Interviewer: The target is a DUF1232 domain-containing protein from Flexivirga: MGDAIEGIGLARLLASASFRRSREVAAQLAGDAAGLRQLLADVERKVFAVGSLTSSPRGVHVDIAGAMVEAHLEELTEPGLTAERRAVLTSDPRPRVVIAALHYLVTERDVVPDWLPTGHLDDLLVLQWASDVARGDLPLV

The starting nanobody, numbered sequentially along its chain, is: QVQLQESGGGLVQPGGSLRLSCAASGSLESFIFFGWYRQPPGKQREWVATILKNGRIHYADSVKGRFAISRDNAKNTVYLQMNDLKPEDTAVYYCNALHGLQESWGQGTQVTVSS

The predicted pose of the binder on its target:
């Protein structure tokens, strides 16, 4: 019901220059442990500064995305990581889409001011989409 | 491949309580998150609760204050304590989890809230 309106807006968000830039940054970050740590720190700062991100049901997608990137970072920094395994991790499109969504969240380019109740709806919709894509989420039955 | 199995469902009167369990075939420490979803009769599956690896918890507005998700790593089990149950809580409840970006789902357990 509400998803039909969100779906139309989501397609425009995903095609936007802002999100395209976030995807380009994500491709660079996918193998960059220091950059990923900074991204996660920026996410924590955003969550602290914007209480509405944590108080809505869609706020779970911020934490899920963060946890996915933390797991990716843990693999990148594992002792004994081979060059072959690193190449596999950095080329995987699933962590990249999640990284892009988090970069989009922390990048200041919102048309709607952050202090308005709907100021981060586009960010949360992008994060929900990215999580669903990365998980390959299909219902059982 | 990790398997999830729910249990603890049943018939309960309005205002009653049930505790659902979700047993995992592997170690819980490797999971990014665990969650509960439910599918009411004739409706789409809907999210209920999530517990993250770092212990952070989220609930759907419809269950906040009545349901509690928790985990026991020693038993490889995640729980959903459901209190003050209402007829609209009637559904098949599914446990799900994310392990290395691979999503796993249980087969579901029926919860029926009826007088």
């Amino acid at each position: 019901m509400g998803d039909a309106i969100e779906g139309i807006g989501l397609a425009r968000l995903l095609a936007s220059a802002s999100f395209r830039r976030s995807r380009e940054v994500a491709a660079q970050l996918a193998g960059d442990a220091a950059g990923l740590r900074q991204l996660l720190a920026d996410v924590e700062r955003k969550v602290f500064a914007v209480g509405s991100l944590t108080s809505s049901p869609r706020g779970v997608h911020v934490d899920i995305a963060g946890a996915m990137v933390e797991a990716h970072l843990e693999e990148l920094t594992e002792p004994g990581l081979t060059a072959e395994r690193r190449a596999v991790l950095t080329s995987d499109p699933r962590p990249r889409v999640v990284i892009a969504a988090l970069h989009y969240l922390v990048t200041e380019r919102d048309v709607v001011p952050d202090w308005l109740p709907t100021g981060h709806l586009d960010d949360l919709l992008v994060l929900q989409w990215a999580s669903d894509v990365a998980r390959g989420d299909l219902p059982l039955v | 491949q990790v398997q999830l199995q729910e249990s603890g469902g049943g018939l309960v009167q309005p205002g009653g309580s049930l505790r659902l369990s979700c047993a995992a075939s592997g170690s819980l420490e490797s999971f990014i998150f665990f969650g509960w979803y439910r599918q009411p009769p004739g409706k789409q599956r809907e999210w209920v609760a999530t517990i993250l690896k770092n212990g952070r918890i989220h609930y759907a507005d419809s269950v906040k204050g009545r349901f509690a998700i928790s985990r026991d790593n020693a038993k490889n089990t995640v729980y959903l304590q459901m209190n003050d149950l209402k007829p609209e809580d009637t559904a098949v409840y599914y446990c799900n989890a994310l392990h290395g970006l691979q999503e796993s789902w249980g087969q579901g357990t029926q919860v029926t809230v009826s007088s």

Designer: Every structure and effect on binding here is a computed prediction, not a measurement.

Interviewer: The first step makes Leu52→Thr and His58→Phe in the binder's CDR2. Leu52 rests on target Asp63 and Ile64, while His58 touches Val60 and hydrogen-bonds to Asp63. Would the binder hold on more firmly?

Designer: No, far less firmly, by prediction. The variant has no reliable placement, so its contacts are unknown. Less nonpolar bulk and a ring unable to keep the hydrogen bond are plausible causes. The starting design remains the incumbent.

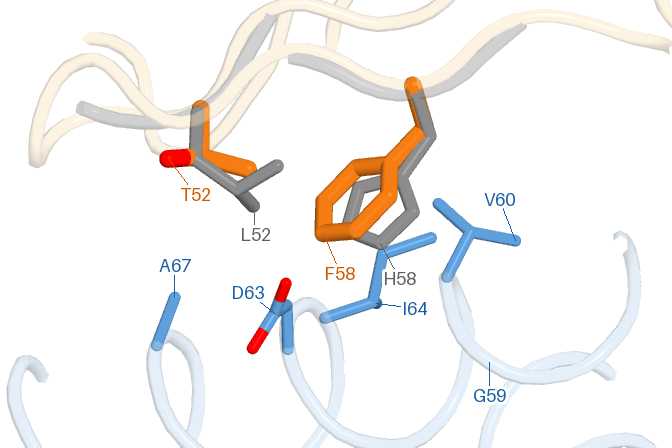
His58→Phe and Leu52→Thr are overlaid on the earlier pose near target Val60, Asp63 and Ile64, with old side chains gray, new ones orange and target residues blue. These views use one predicted model apiece and draw its polar contacts as dashes; the discussion ignores those that don't recur across predictions.

Interviewer: Next come Phe33→Ile and Arg56→Gly. Phe33 touches target Ile64, and Arg56 forms a salt bridge with target Asp63. Is this worth synthesizing for tighter binding?

Designer: No, predicted binding is much worse, again without a trustworthy pose. Glycine cannot pair with an acid, though losing the aromatic ring may also matter.

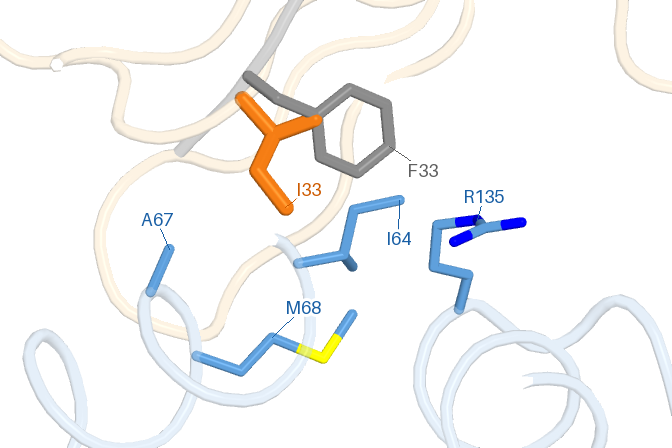
Phe33→Ile is shown near target Ile64, Ala67, Met68 and Arg135.

Interviewer: Take Ile32→Leu, Thr50→Tyr, Leu52→Phe and Leu98→Asn. On the target, Ile32 touches Ala67, Met68 and Ala71; Thr50 meets Val60; Leu52 meets Asp63 and Ile64; and Leu98 meets Met68 and Arg135. Do these replacements damage binding?

Designer: They don't; modelled binding improves, making this the incumbent. In a shifted pose, Tyr50 and Phe52 both cover target Val60 and Ile64, Leu32 trades Met68 for Glu70, and Asn98 only grazes Arg135. Binder Tyr37 and His99 gain hydrogen bonds to Arg135 and Glu74, respectively. Fuller burial of the nonpolar patch may help, but no single replacement can take the credit.

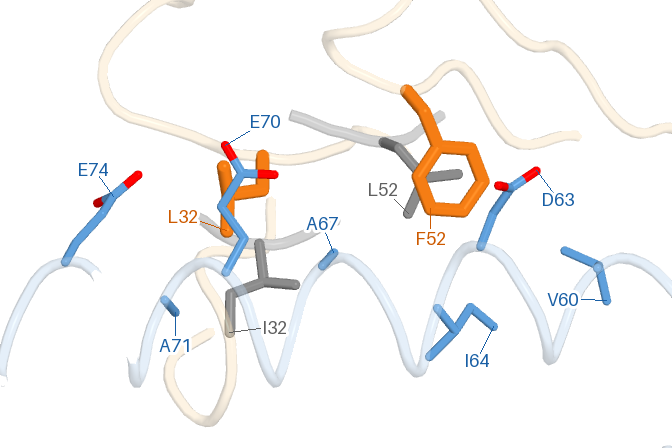
Ile32→Leu and Leu52→Phe appear along target Val60, Ile64, Ala67 and Glu70.

Interviewer: With Tyr50→Gln and Gly100→Gln, would the grip be firmer? Tyr50 covers target Val60 and Ile64, while Gly100 skims Ala67, Met68 and Ala71.

Designer: No, it is predicted to be far weaker. The pose moves, Gln50 keeps only target Val60, Gln100 brushes Ala71 and Glu75, and binder His99 loses its hydrogen bond. A polar amide probably suits the patch around Ile64 poorly.

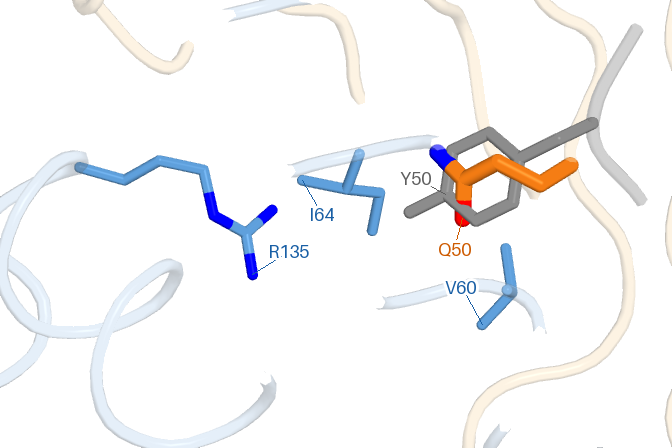
Tyr50→Gln is shown with target Val60, Ile64 and Arg135.

Interviewer: Is a variant with Tyr50→Leu and Glu103→Asp worth making? Tyr50 sits on that same patch, and Glu103, in CDR3, pairs with target Arg135.

Designer: Likely yes: computed binding improves, and both replacements carry forward. Leu50 contacts target Ile64 and Val141, and Asp103 lies against Leu138. This suggests that position 50 needs nonpolar contact with Ile64 more than it needs a ring, although the shorter acid may contribute.

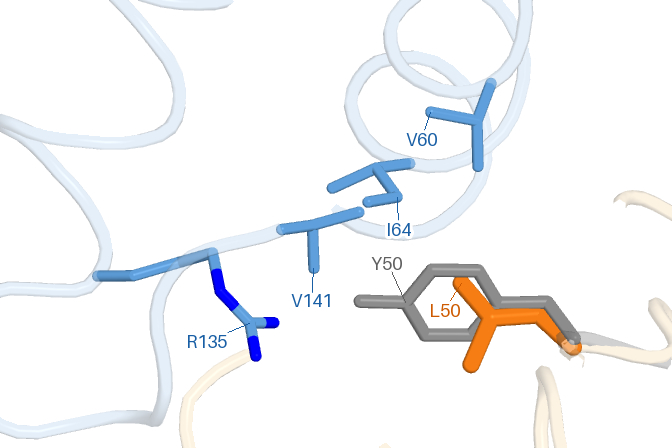
Tyr50→Leu is drawn beside target Val60, Ile64 and Val141.

Interviewer: Assess whether Leu32→Met and His99→Tyr harm binding. Leu32, in CDR1, touches target Ala67, Glu70 and Ala71. His99, in CDR3, touches Ala71 and hydrogen-bonds to Glu74.

Designer: They don't; predicted binding improves, and this becomes the incumbent. Those contacts persist, while Met32 adds target Glu74 and Tyr99 adds Glu75. Binder Lys53 also gains a salt bridge to Glu74. The longer side chains seem to cover more of the helix while preserving the hydrogen bond.

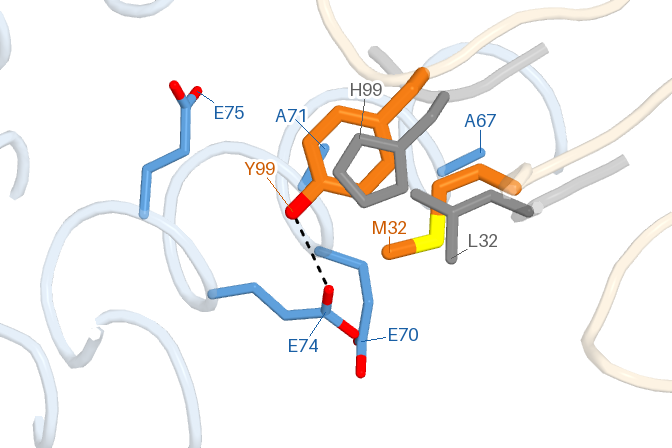
Leu32→Met and His99→Tyr face target Ala67, Glu70, Ala71, Glu74 and Glu75.

Interviewer: Now consider Phe33→Asp, Phe52→Gly, Asn96→Gln and Tyr99→Phe. Phe33 touches target Ile64, Ala67 and Arg135; Phe52 covers Val60, Asp63, Ile64 and Ala67; Asn96 hydrogen-bonds to Arg135, and Tyr99 to Glu74. Would the hold tighten?

Designer: No, the modelled hold is far looser. The binder shifts, Gly52 and Gln96 have no lasting contact, Asp33 keeps only target Ala67, and Phe99 moves to Ile64 and Ala67. Stripping two rings from a largely nonpolar surface is a likely cause.

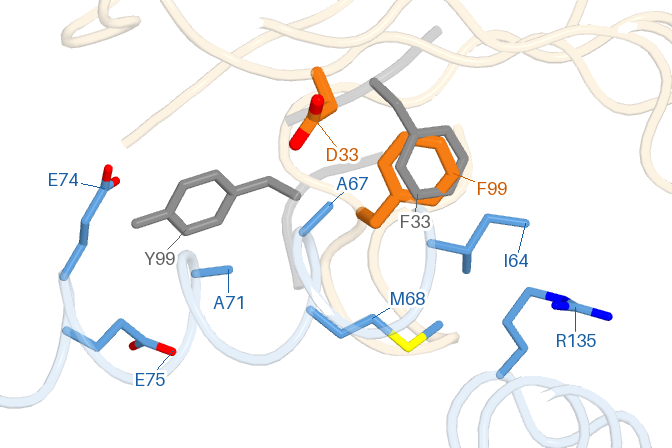
Tyr99→Phe and Phe33→Asp appear with target Ile64, Ala67, Glu74 and Arg135.

Interviewer: What about Asn96→Asp and Asn98→Asp? Asn96 hydrogen-bonds to target Arg135, and Asn98 lightly touches Met68 and Arg135. Does this pair merit synthesis?

Designer: No, it is expected to bind worse. Asp98 gains a salt bridge to target Arg135, but Asp96 disengages, and binder Phe33 and Tyr37 lose that arginine too. The new charge pair apparently cannot make up for the network it displaces.

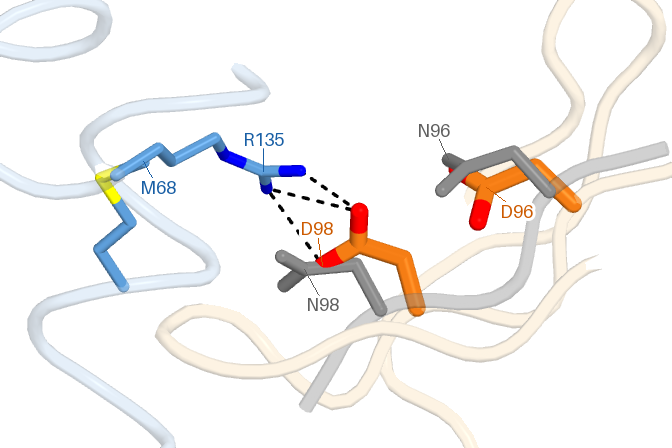
Asn98→Asp and Asn96→Asp are shown near target Met68 and Arg135.

Interviewer: Do Met32→Ile and Phe52→Thr impair binding? Met32 spans target Ala67, Glu70, Ala71 and Glu74, and Phe52 covers the patch around Val60 and Ile64.

Designer: They do; predicted binding suffers greatly. Ile32 keeps only the target alanines, Thr52 just brushes Asp63, and binder Asn54 and Tyr99 lose their hydrogen bonds. These shorter, branched side chains probably lack the necessary reach.

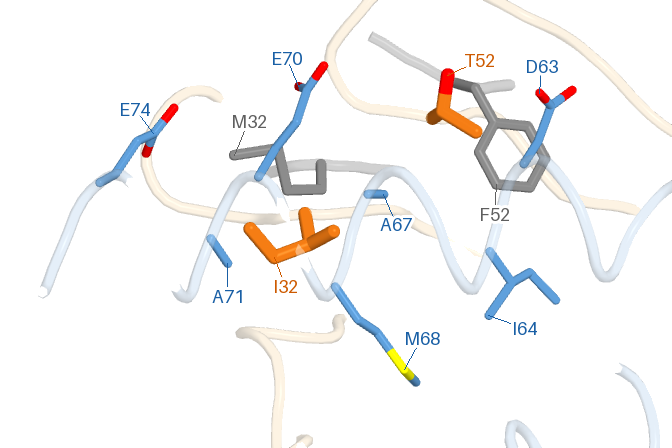
Met32→Ile and Phe52→Thr are drawn along target Asp63, Ile64, Ala67 and Ala71.

Interviewer: Another step combines Phe33→Leu, Arg56→Ser, Tyr99→Trp and Asp103→Tyr. In the incumbent, Phe33 touches target Ile64, Ala67 and Arg135, and Tyr99 bonds to Glu74. Arg56 forms salt bridges with Glu44 and Asp63, as Asp103 now does with Arg135. Would it grip more firmly?

Designer: No, much less firmly in the prediction. The pose changes, Ser56 and Trp99 find no stable partner, Leu33 retains only target Ile64, and Tyr103 lies on Arg135 and Gly136. The lost salt bridges plausibly matter, but the four effects cannot be separated.

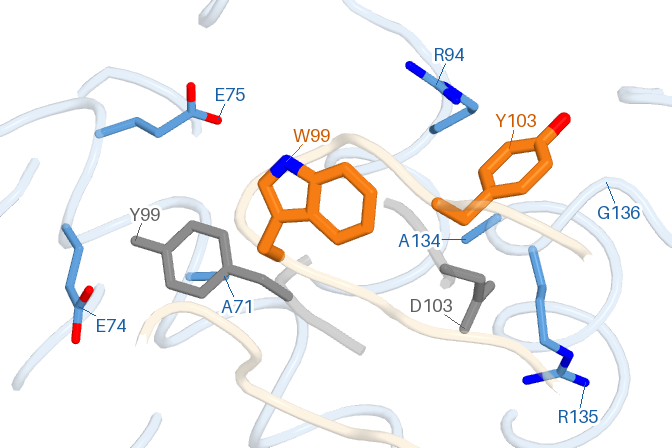
Asp103→Tyr and Tyr99→Trp appear with target Glu74, Glu75, Arg135 and Gly136.

Interviewer: Is it worth making Phe52→Tyr, Asn54→Tyr, Tyr99→Lys and Leu101→Tyr together? Phe52 covers the target's Val60 and Ile64 patch, Asn54 bonds to Asp63, Tyr99 bonds to Glu74, and Leu101 rests on Arg94, Pro95 and Ala134.

Designer: No, computed binding is far worse. Tyr52 touches only target Asp63 and Ala67, Tyr54 grazes Glu70, Lys99 scarcely reaches Ala71 and Glu74, and Tyr101 trades Ala134 for Met68. Uncovering the patch and giving up hydrogen bonds may both be costly.

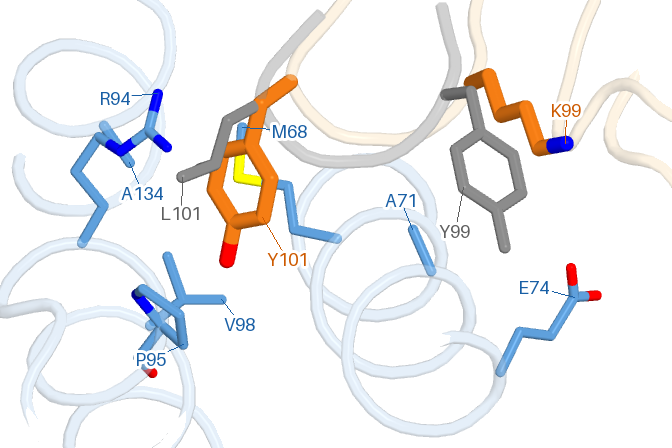
Leu101→Tyr and Tyr99→Lys are shown among target Met68, Glu74, Arg94 and Pro95.

Interviewer: Consider Met32→Leu, Tyr99→Arg, Leu101→Tyr and Asp103→Glu. Met32 and Tyr99 both reach target Ala71 and Glu74, Leu101 sits by Pro95, and Asp103 pairs with Arg135. Is binding damaged?

Designer: It is; modelled binding declines. Glu103 keeps the salt bridge and Tyr101 adds a hydrogen bond to the backbone of target Met68. However, Leu32 and binder Lys53 lose Glu74, which Arg99 hardly touches. A looser hold there seems to outweigh the added bond.

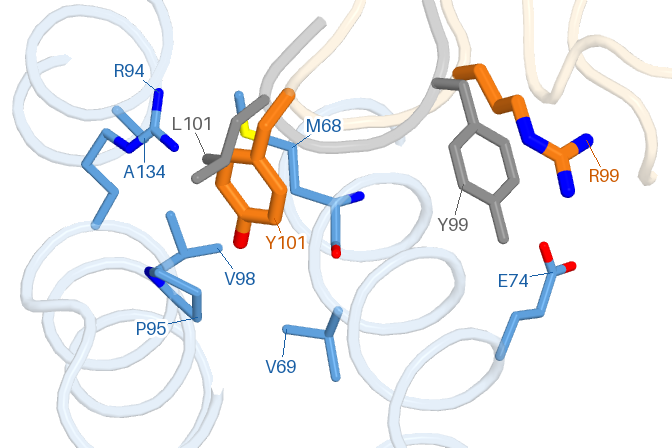
Leu101→Tyr and Tyr99→Arg are drawn with target Met68, Glu74, Pro95 and Ala134.

Interviewer: Would Phe52→His and Asn54→Ser give a firmer hold? Phe52 lies across target Val60, Asp63, Ile64 and Ala67, and Asn54 hydrogen-bonds to Asp63.

Designer: No, a weaker one is predicted. His52 touches only target Asp63, and Ser54 makes no consistent contact. Histidine may be too small and polar for this patch, and serine too short to reach the acid.

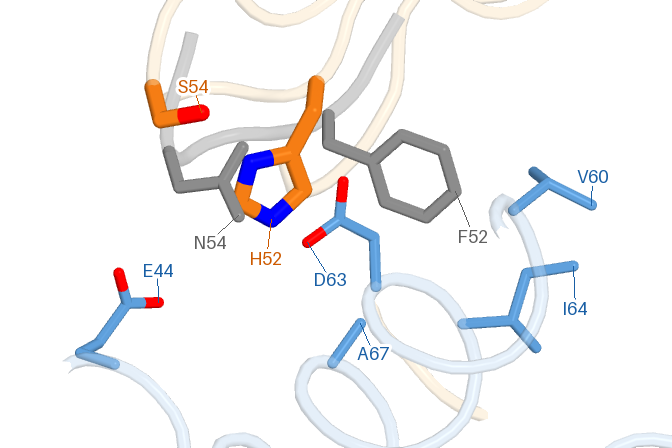
Phe52→His and Asn54→Ser appear near target Val60, Asp63, Ile64 and Ala67.

Interviewer: How about Met32→Leu with Leu50→Thr? Met32 stretches from target Ala67 to Glu74, and Leu50 touches Ile64. Is that a candidate for synthesis?

Designer: No, expected binding falls sharply. Leu32 exchanges target Glu70 and Glu74 for Met68, and Thr50 meets Val60 instead of Ile64. Binder Tyr37 and Lys53 also lose their polar links. As with glutamine at position 50, missing Ile64 may be part of the cost.

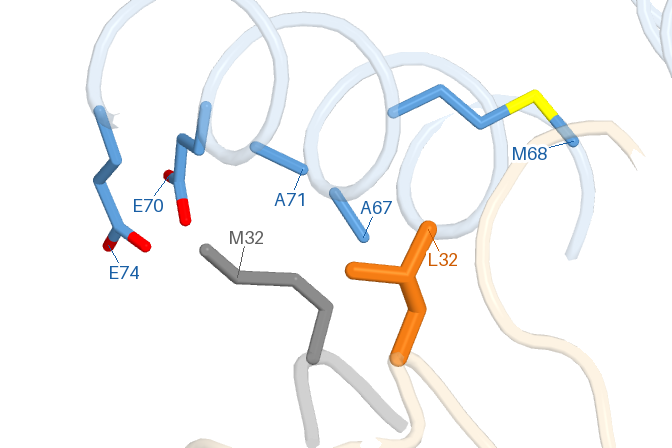
Met32→Leu is shown against target Ala67, Met68, Glu70, Ala71 and Glu74.

Interviewer: Assess Leu50→Thr, Phe52→Leu, Gly100→Arg and Asp103→Glu. Leu50 and Phe52 share target Ile64, Gly100 skims Met68 and Ala71, and Asp103 pairs with Arg135. Do they hurt binding?

Designer: They do, severely, by prediction. Thr50 touches only target Val60, and Leu52 only Asp63. Arg100 bridges to target Glu75 and Glu78 but nears Arg85, while Glu103 keeps Arg135 but nears Asp137. The added salt bridges probably cannot offset the lost packing and nearby like charges.

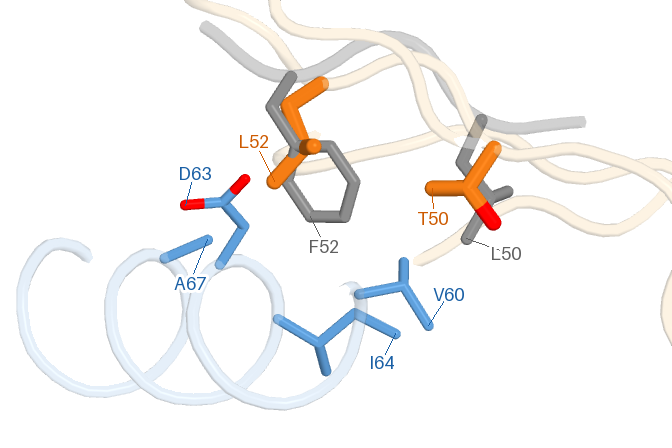
Phe52→Leu and Leu50→Thr are drawn beside target Val60, Asp63, Ile64 and Ala67.

Interviewer: Which design comes out best overall?

Designer: The incumbent from the sixth step, with far better predicted binding than the start. It carries Ile32→Met, Thr50→Leu, Leu52→Phe, Leu98→Asn, His99→Tyr and Glu103→Asp: QVQLQESGGGLVQPGGSLRLSCAASGSLESFMFFGWYRQPPGKQREWVALIFKNGRIHYADSVKGRFAISRDNAKNTVYLQMNDLKPEDTAVYYCNANYGLQDSWGQGTQVTVSS

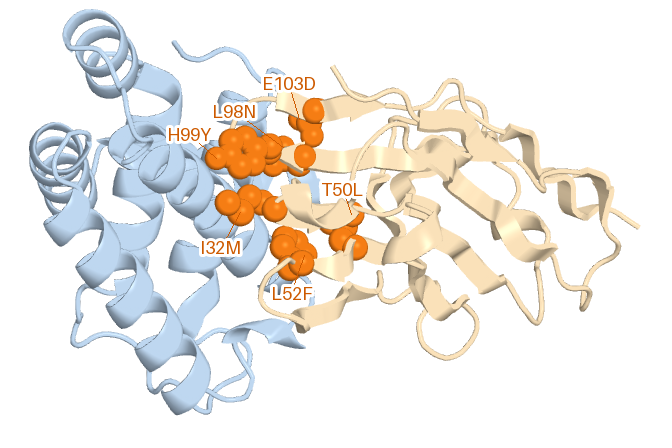
The whole final complex shows the target in pale blue, the binder in pale orange and side chains that differ from the start as orange spheres.

Interviewer: What does this target want from a binder?

Designer: The predictions favor nonpolar cover for its helical Val60, Ile64 and Ala67, supplied by binder Phe33, Trp47, Leu50 and Phe52. Farther along, they favor a long, flexible Met32 and a hydrogen-bonding Tyr99 reaching target Glu74, with binder Leu101 resting by target Pro95.

Polar partners surround that core: binder Asn54, Arg56 and His58 for target Asp63, binder Lys53 for target Glu74, and binder Tyr37, Asn96 and Asp103 for target Arg135.

They disfavor smaller or more polar residues at binder positions 33 and 52, threonine or glutamine at 50, and new charges that come at the expense of existing contacts. Since every step combines replacements, each preference for a single position remains an inference.